Nanobody mutations against a DUF6957 domain-containing protein

The target is a DUF6957 domain-containing protein from Gammaproteobacteria.

Target sequence: MTDDEALKFMRNKRLNVEFCLVRDWIWIDLNVTPAQLAELEKTRRQPVIIFSHRVIYDSMRRWDVGDLVRTSLLHEFRDGFLFQTLNTDYVLLGEGMRKRVALETVGRIFF

Starting nanobody, numbered sequentially like the target: DVQLVESGGGLVQPGGSLRLSCAASESISGDFFIAWYRQGPGEQRELVAVIIFLNMKFYADSVKGRFTISRDNAKNMVYLLMSNLRPEDTAVYYCNRFDRRPWGQGTQVTVSS

The predicted pose of the binder on its target:
């Protein structure tokens, strides 16, 4: 899916959906305890986040060139490319990476 | 609405302490990432502290050992306890979640003799 095709798809899909198109994304599975997983499930979240340094488009202009996109937790993943958090649809374009990371490591990466 | 409101800033002498508060009008128990940022005069906004889940806390090197982030889910509050303040800590301080852009007004901290 090209950038333009993805943009057209998202604009036709919903009137007021906040969305962000990213490339070179990293799908991060978070190591959580069973108790932590249970707490996430109560709020309809999964222990997954996306990191990306390549923003193609952000409907709310949250991210500038050079920013590291850091999503909140996954709510639902649809259609093999639509990473939905409770506030934003992230369109995962092109190829990415998948990693499993401890919560402590995620926090240290930001600094 | 969905915004976090910052308060507790002020004028303080070097070496002093302040506690910043971040009040939510909605539950924050579902927010896994809550952070404090700051923006000094003519500077870019920078991440200062992150609390992940309930109690995992991480800090920028410039504030490590001096600042403490905490959260109280029962009160829908997040705090930044700042001690041993320096003139370089002068900034507008903001709290926010990851992947959210609408910033609050912030709260001004000024460290001056």
């Amino acid at each position: 899916m090209t950038d333009d095709e993805a943009l057209k798809f998202m604009r036709n899909k919903r009137l007021n959906v906040e969305f962000c198109l990213v490339r070179d994304w990293i799908w991060i599975d978070l190591n959580v305890t069973p108790a932590q997983l249970a707490e996430l499930e109560k709020t309809r979240r999964q222990p997954v986040i996306i990191f990306s340094h390549r923003v193609i488009y952000d409907s709310m202009r949250r991210w500038d060139v050079g920013d590291l996109v850091r999503t909140s937790l996954l709510h639902e993943f649809r259609d093999g490319f639509l990473f939905q958090t409770l506030n934003t649809d992230y369109v995962l374009l092109g190829e990415g990476m998948r990693k499993r990371v401890a919560l402590e490591t995620v926090g240290r990466i930001f600094f | 609405d969905v915004q976090l409101v910052e308060s507790g800033g002020g004028l303080v002498q070097p070496g002093g302490s302040l506690r910043l508060s971040c009040a939510a009008s909605e539950s924050i128990s579902g927010d896994f990432f809550i952070a404090w940022y700051r923006q000094g005069p003519g500077e870019q906004r920078e991440l200062v502290a992150v609390i992940i889940f309930l109690n995992m806390k991480f800090y920028a090197d410039s504030v490590k050992g001096r600042f403490t982030i905490s959260r109280d889910n029962a009160k829908n509050m997040v705090y930044l306890l700042m001690s041993n303040l320096r003139p370089e800590d002068t900034a507008v301080y903001y709290c926010n979640r990851f992947d959210r852009r609408p910033w609050g007004q912030g709260t001004q901290v000024t460290v001056s003799s």

All structures and binding effects here are computed, and none was measured experimentally.

What does F53R/F98N/D99T do to the starting nanobody? The modelled interaction gets much weaker. In CDR2, F53 lay against target helix residues Q36 and E39. In CDR3, F98 touched target R70 and F110, while D99 hydrogen-bonded to target S72, T85, N87 and Y90. No reliable pose emerges, so the cause stays uncertain.

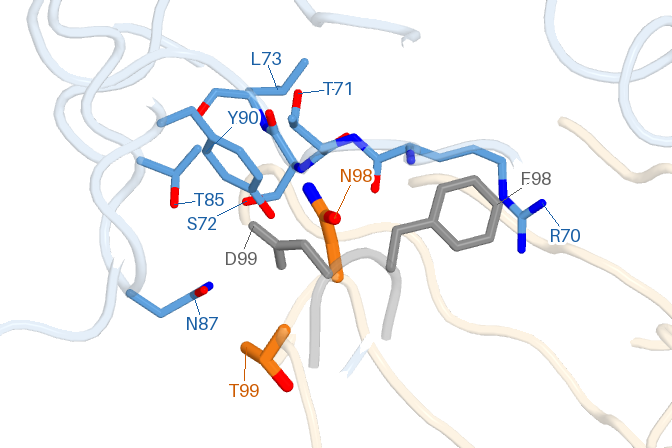
D99T and F98N on the earlier pose near target R70, S72 and Y90, with old side chains gray, new ones orange and target residues blue. Only one of the repeated predictions is pictured each time, with dashes for its possible hydrogen bonds; the discussion ignores those that don't recur across predictions.

How does F53I/D99L compare with the start? Predicted binding weakens. In a shifted pose, I53 reaches target L40, L73 and L103, while L99 rests on target W63. Leucine cannot make aspartate's side-chain hydrogen bonds, which may outweigh the new hydrophobic contacts.

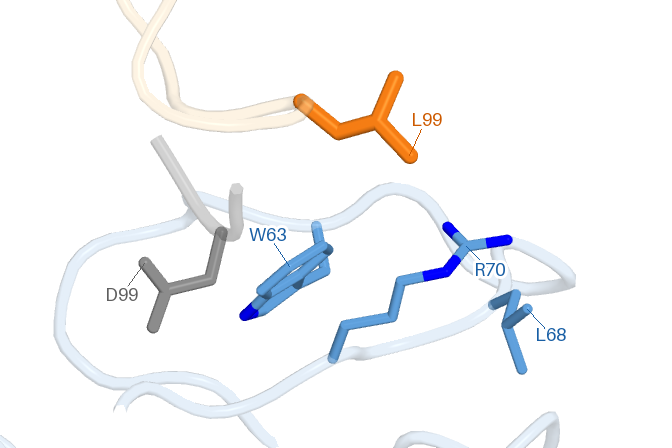
D99L near target W63, L68 and R70, with the old binder on the new pose.

What about F58N/D99Q/R101K? Again the modelled interaction is weaker. F58 in CDR2 covered target E104, G107, R108 and F111, and R101 in CDR3 formed a salt bridge with target D64. Without a trustworthy pose, we cannot tell which change matters.

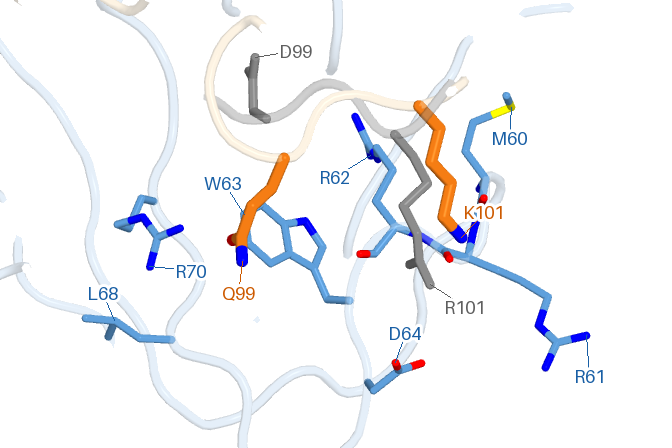
D99Q and R101K on the earlier pose near target R62, W63 and D64.

Where does F53I/F58Y/F98Y lead? It gives a weaker predicted interaction. Both tyrosines keep an aromatic ring but add a hydroxyl, potentially costly beside target F110 and F111. That remains a guess, because the pose is uncertain.

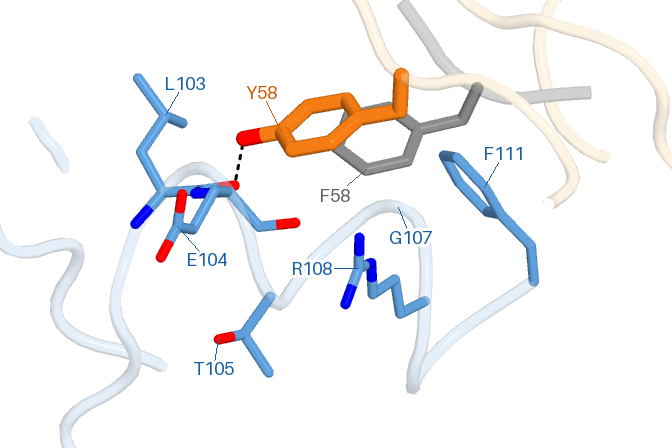
F58Y near target E104, G107 and F111.

And F53R/F58L/F98M? Modelled binding falls far below the start. Three rings that touched the target disappear together, and no dependable pose shows what their replacements do.

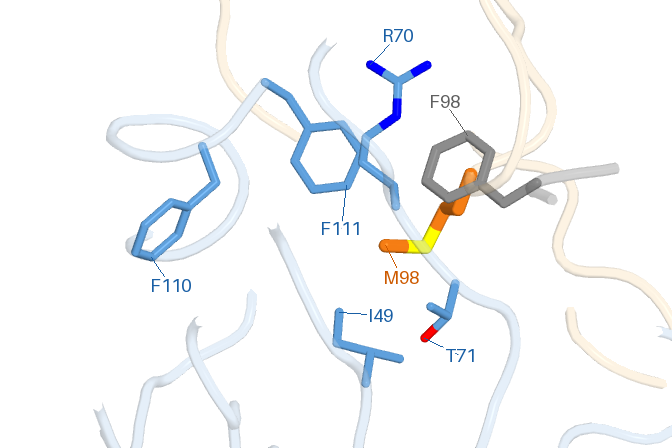
F98M near target R70, F110 and F111.

What happens with F33D/L54F? The modelled interaction gets stronger, and this design becomes the running best. In CDR1, F33 had touched target I49 and L73, whereas D33 finds no steady partner. In CDR2, position 54 goes from no steady contact to lying against target Q36, E39, L40 and L103. As the pose shifts, binder F53 picks up target L30 and L73. Two neighboring rings covering hydrophobic surface could explain the gain, though neither mutation is tested alone.

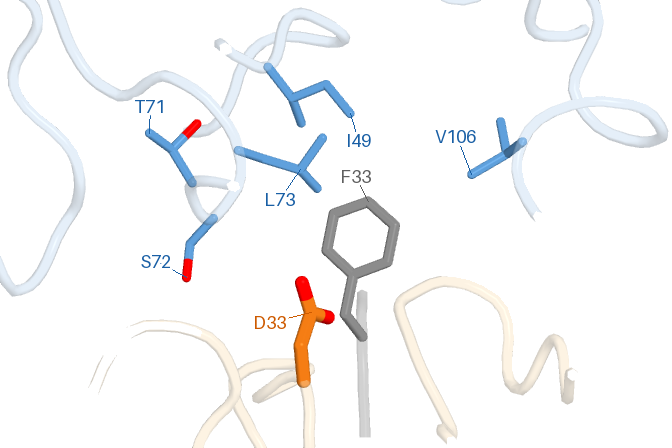
F33D near target I49, S72 and L73.

Does D33E/F53L change the picture? Predicted strength stays about level, and the running best stands. The longer E33 reaches target F110, while L53 keeps target L73 but loses L30 and L103. The gains and losses may cancel.

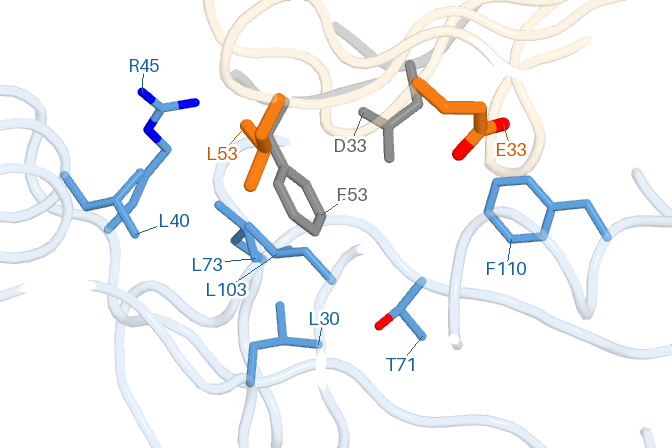
F53L and D33E near target L30, L73, L103 and F110.

How does F53L/F54Q/D99Q fare? The modelled interaction weakens sharply. Both neighboring CDR2 rings go, as does the aspartate that hydrogen-bonded to target Y90. No reliable pose results. Since F53L appeared in a design that held level, suspicion falls more on the glutamines.

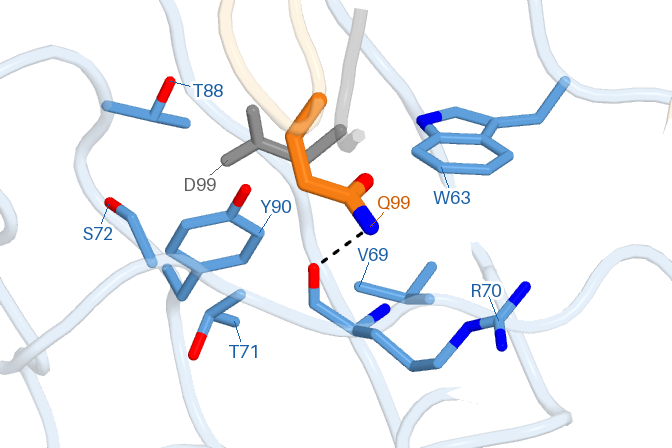
D99Q near target W63, R70 and Y90.

What follows from F53Y/R100W/R101E? Binding is predicted to weaken. Y53 keeps target L30 and L73 but loses L103. W100 touches target N87, giving up arginine's salt bridge with target E18. Reversing the charge at 101 removes the bridge to target D67, so lost charge pairing is a plausible cause.

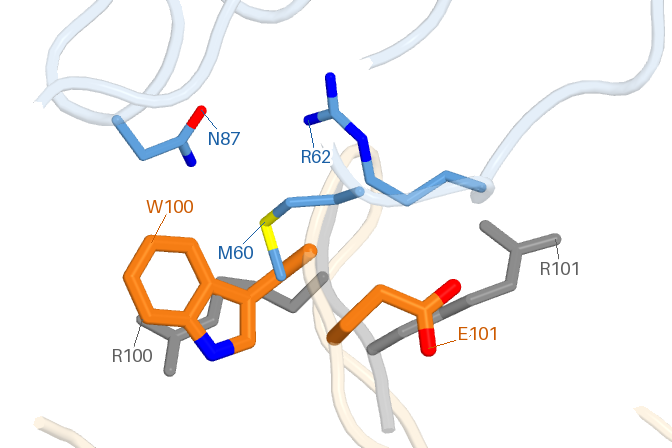
R101E and R100W near target M60, R62 and N87, with the old binder on the new pose.

What does V50I/M56V/F98G bring? A stronger modelled interaction makes it the running best. In CDR2, the larger I50 touches target F111 as well as F110, and V56 keeps methionine's contact with target L103. G98 gives up target F110 and only grazes R70. The pose shifts, bringing binder F32 onto target L30, I49 and L73. Removing bulk at 98 may let the surfaces settle together, but the three effects cannot be separated.

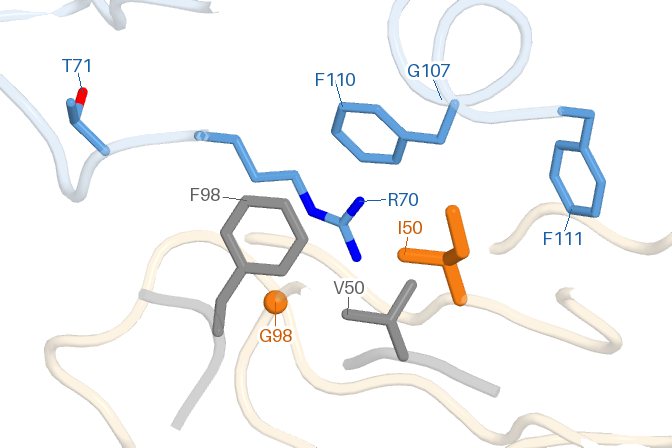
V50I and F98G near target R70, F110 and F111.

How about F58R/Y59F/R97P? The predicted interaction gets weaker. R58 hydrogen-bonds to the backbone of target E104 but sits near target R108, where like charges should repel. Position 59 loses its backbone hydrogen bond to that arginine, and position 97 loses a faint contact with target N87. In the shifted pose, binder F32 also leaves target L30, I49 and L73.

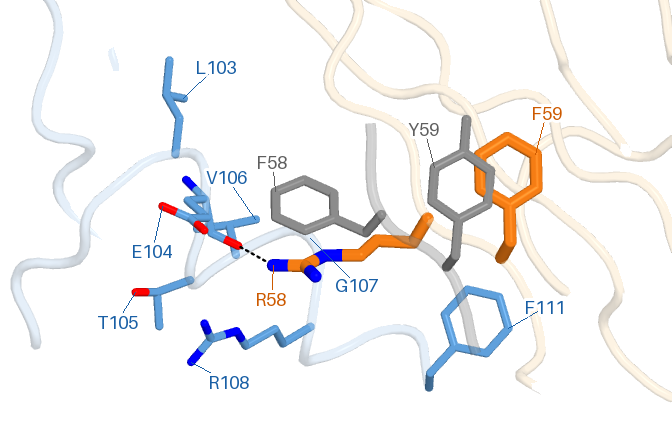
F58R and Y59F near target E104, R108 and F111.

What comes of F54Y/R101K, two conservative swaps? Modelled binding weakens. Y54 gains a hydrogen bond to target E39 but leaves Q36, L40 and L103. K101 only brushes the target, losing arginine's salt bridges with D64 and D67. Similar side chains can make quite different contacts, and either loss could be responsible.

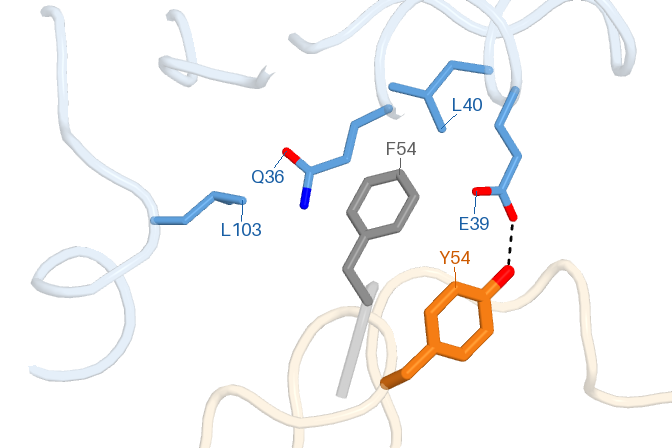
F54Y near target Q36, E39, L40 and L103.

Where does F32Y/D99N/R100E take us? The modelled interaction strengthens, and these mutations join the running best. Y32 in CDR1 leaves target L30, I49, L73 and F110 and merely grazes N87, but neighboring binder D31 gains a salt bridge with target R45. N99 turns aspartate's faint contacts into a hydrogen bond with the backbone of target L68. E100 stays against target R62 and W63, without the old positive charge beside R62. Better polar pairing may outweigh the lost hydrophobic contacts.

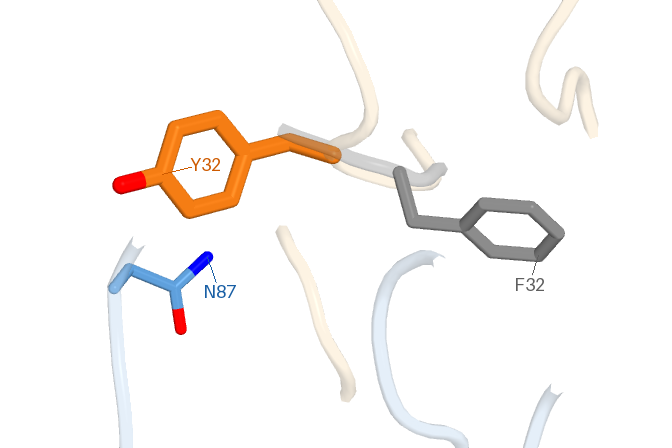
F32Y near target N87, with the old binder on the new pose.

What is the effect of D33W/F54Q/V56L? Predicted binding is much weaker, and the pose is different. D33 had by now formed a salt bridge with target R70, which tryptophan cannot keep, although it touches target R70, V106 and F111. Q54 has no steady contact, and L56 moves from target L103 to V32 and Q36. Losing both a charge pair and a well-placed ring probably contributes.

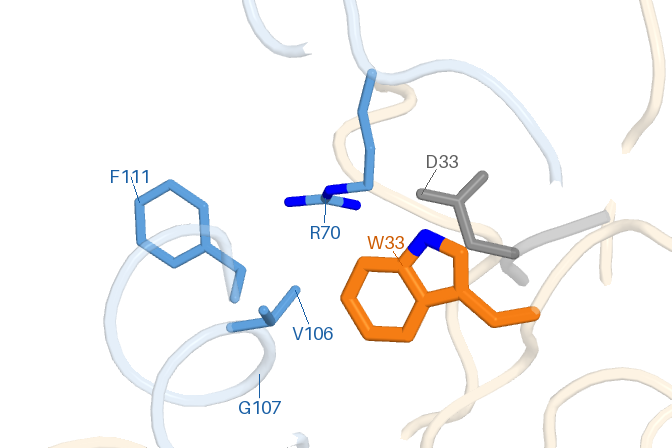
D33W near target R70, V106 and F111.

And F58N/N99L/E100D? The modelled interaction becomes far weaker. N58 hydrogen-bonds to the backbone of target E104 but loses T105 and V106. L99 drops the hydrogen bond to target L68, and the shorter D100 no longer holds target R62 or W63. The new hydrogen bond seems poor compensation.

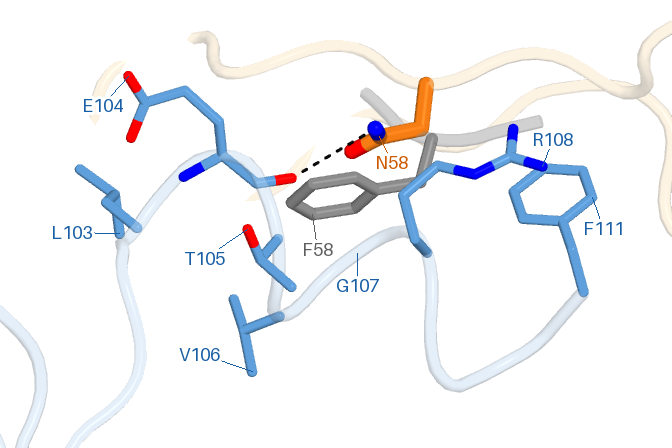
F58N near target E104, V106 and F111.

What does D31T/F54M do? It greatly weakens predicted binding. Neutral T31 loses the salt bridge with target R45 and the contact with L73. M54 keeps target Q36, E39 and L40 but misses L103, suggesting that a flexible chain fills this site less well than a ring. Either mutation might dominate.

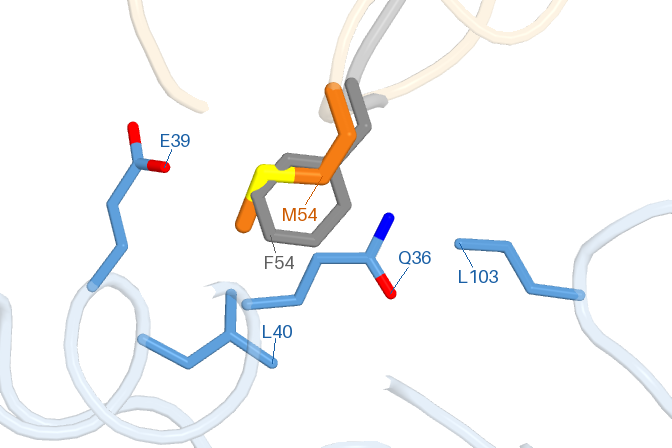
F54M near target Q36, E39, L40 and L103.

How does D33F/N99S/E100Q turn out? The modelled interaction is much weaker. The restored F33 touches target I49, R70, T71 and F110 but cannot form a salt bridge. S99 hydrogen-bonds to target R70 instead of L68, and Q100 keeps glutamate's contacts without its charge. Removing two acids near target arginines is a likely cost.

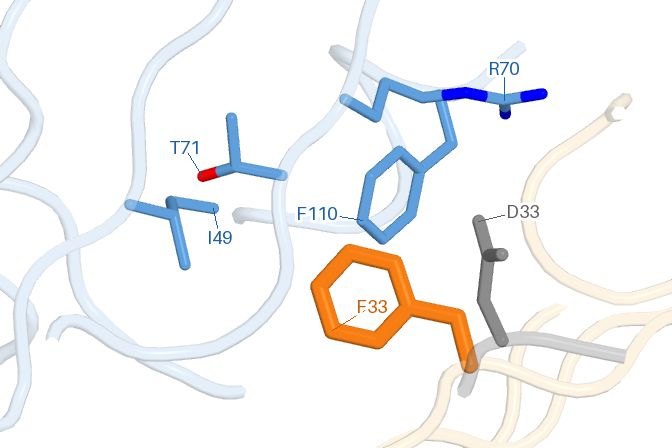
D33F near target I49, R70 and F110.

What about D31F/D33I/R101V? Modelled binding weakens greatly. F31 spreads over target E39, L40, T43, R45 and L73, I33 touches target F110, and V101 only skims target R62. The salt bridges to target R45, R70 and D67 all vanish, and hydrophobic contact apparently cannot replace them.

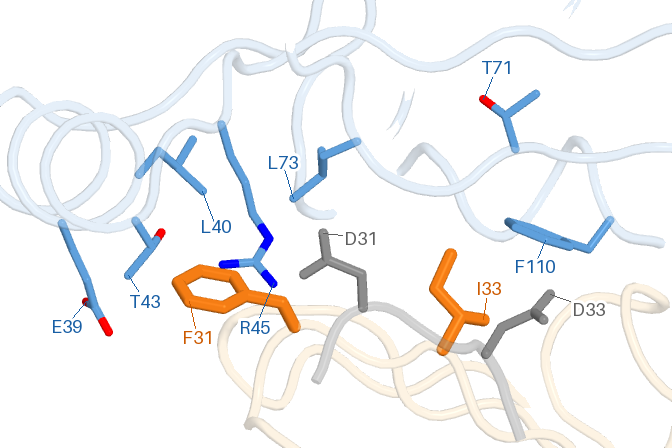
D31F and D33I near target R45, L73 and F110.

The best design overall carries F32Y/F33D/V50I/L54F/M56V/F98G/D99N/R100E. Its modelled interaction is far stronger than the start's, and its interface is predicted with confidence.

Final sequence: DVQLVESGGGLVQPGGSLRLSCAASESISGDYDIAWYRQGPGEQRELVAIIIFFNVKFYADSVKGRFTISRDNAKNMVYLLMSNLRPEDTAVYYCNRGNERPWGQGTQVTVSS

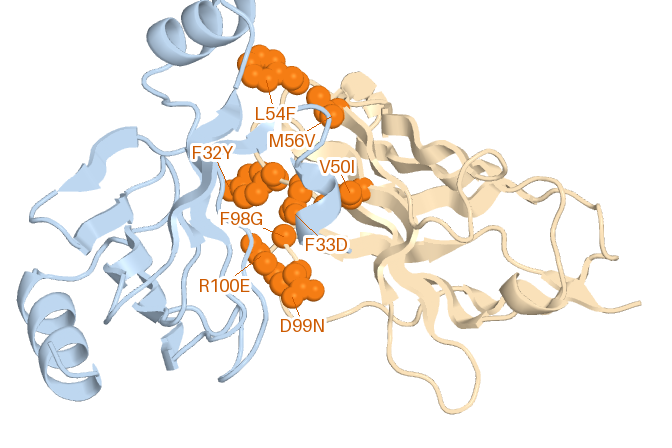
The final complex, target pale blue and binder pale orange, with side chains that differ from the start as orange spheres.

So what does this target want? The predictions favor a hydrophobic patch centered on CDR2. Binder F54 lies against target Q36, E39, L40 and L103, F53 covers target L30, I49, L73 and L103, and F58 follows target E104 through G107 and touches F111. Aliphatic side chains at binder 47, 50, 52 and 56 fill in around target L103, F110 and F111.

The predictions also favor matched charges: acids at binder 31 and 33 for target R45 and R70, and arginine at 101 for target D67. In CDR3 they prefer glycine at 98, asparagine at 99 to reach the backbone of target L68, and glutamate at 100 beside target R62.

They argue against replacing F54 or F58, placing positive charge beside target R62 or R108, and trading salt bridges for hydrophobic bulk. Because every design changes several residues, each single-position preference remains an inference.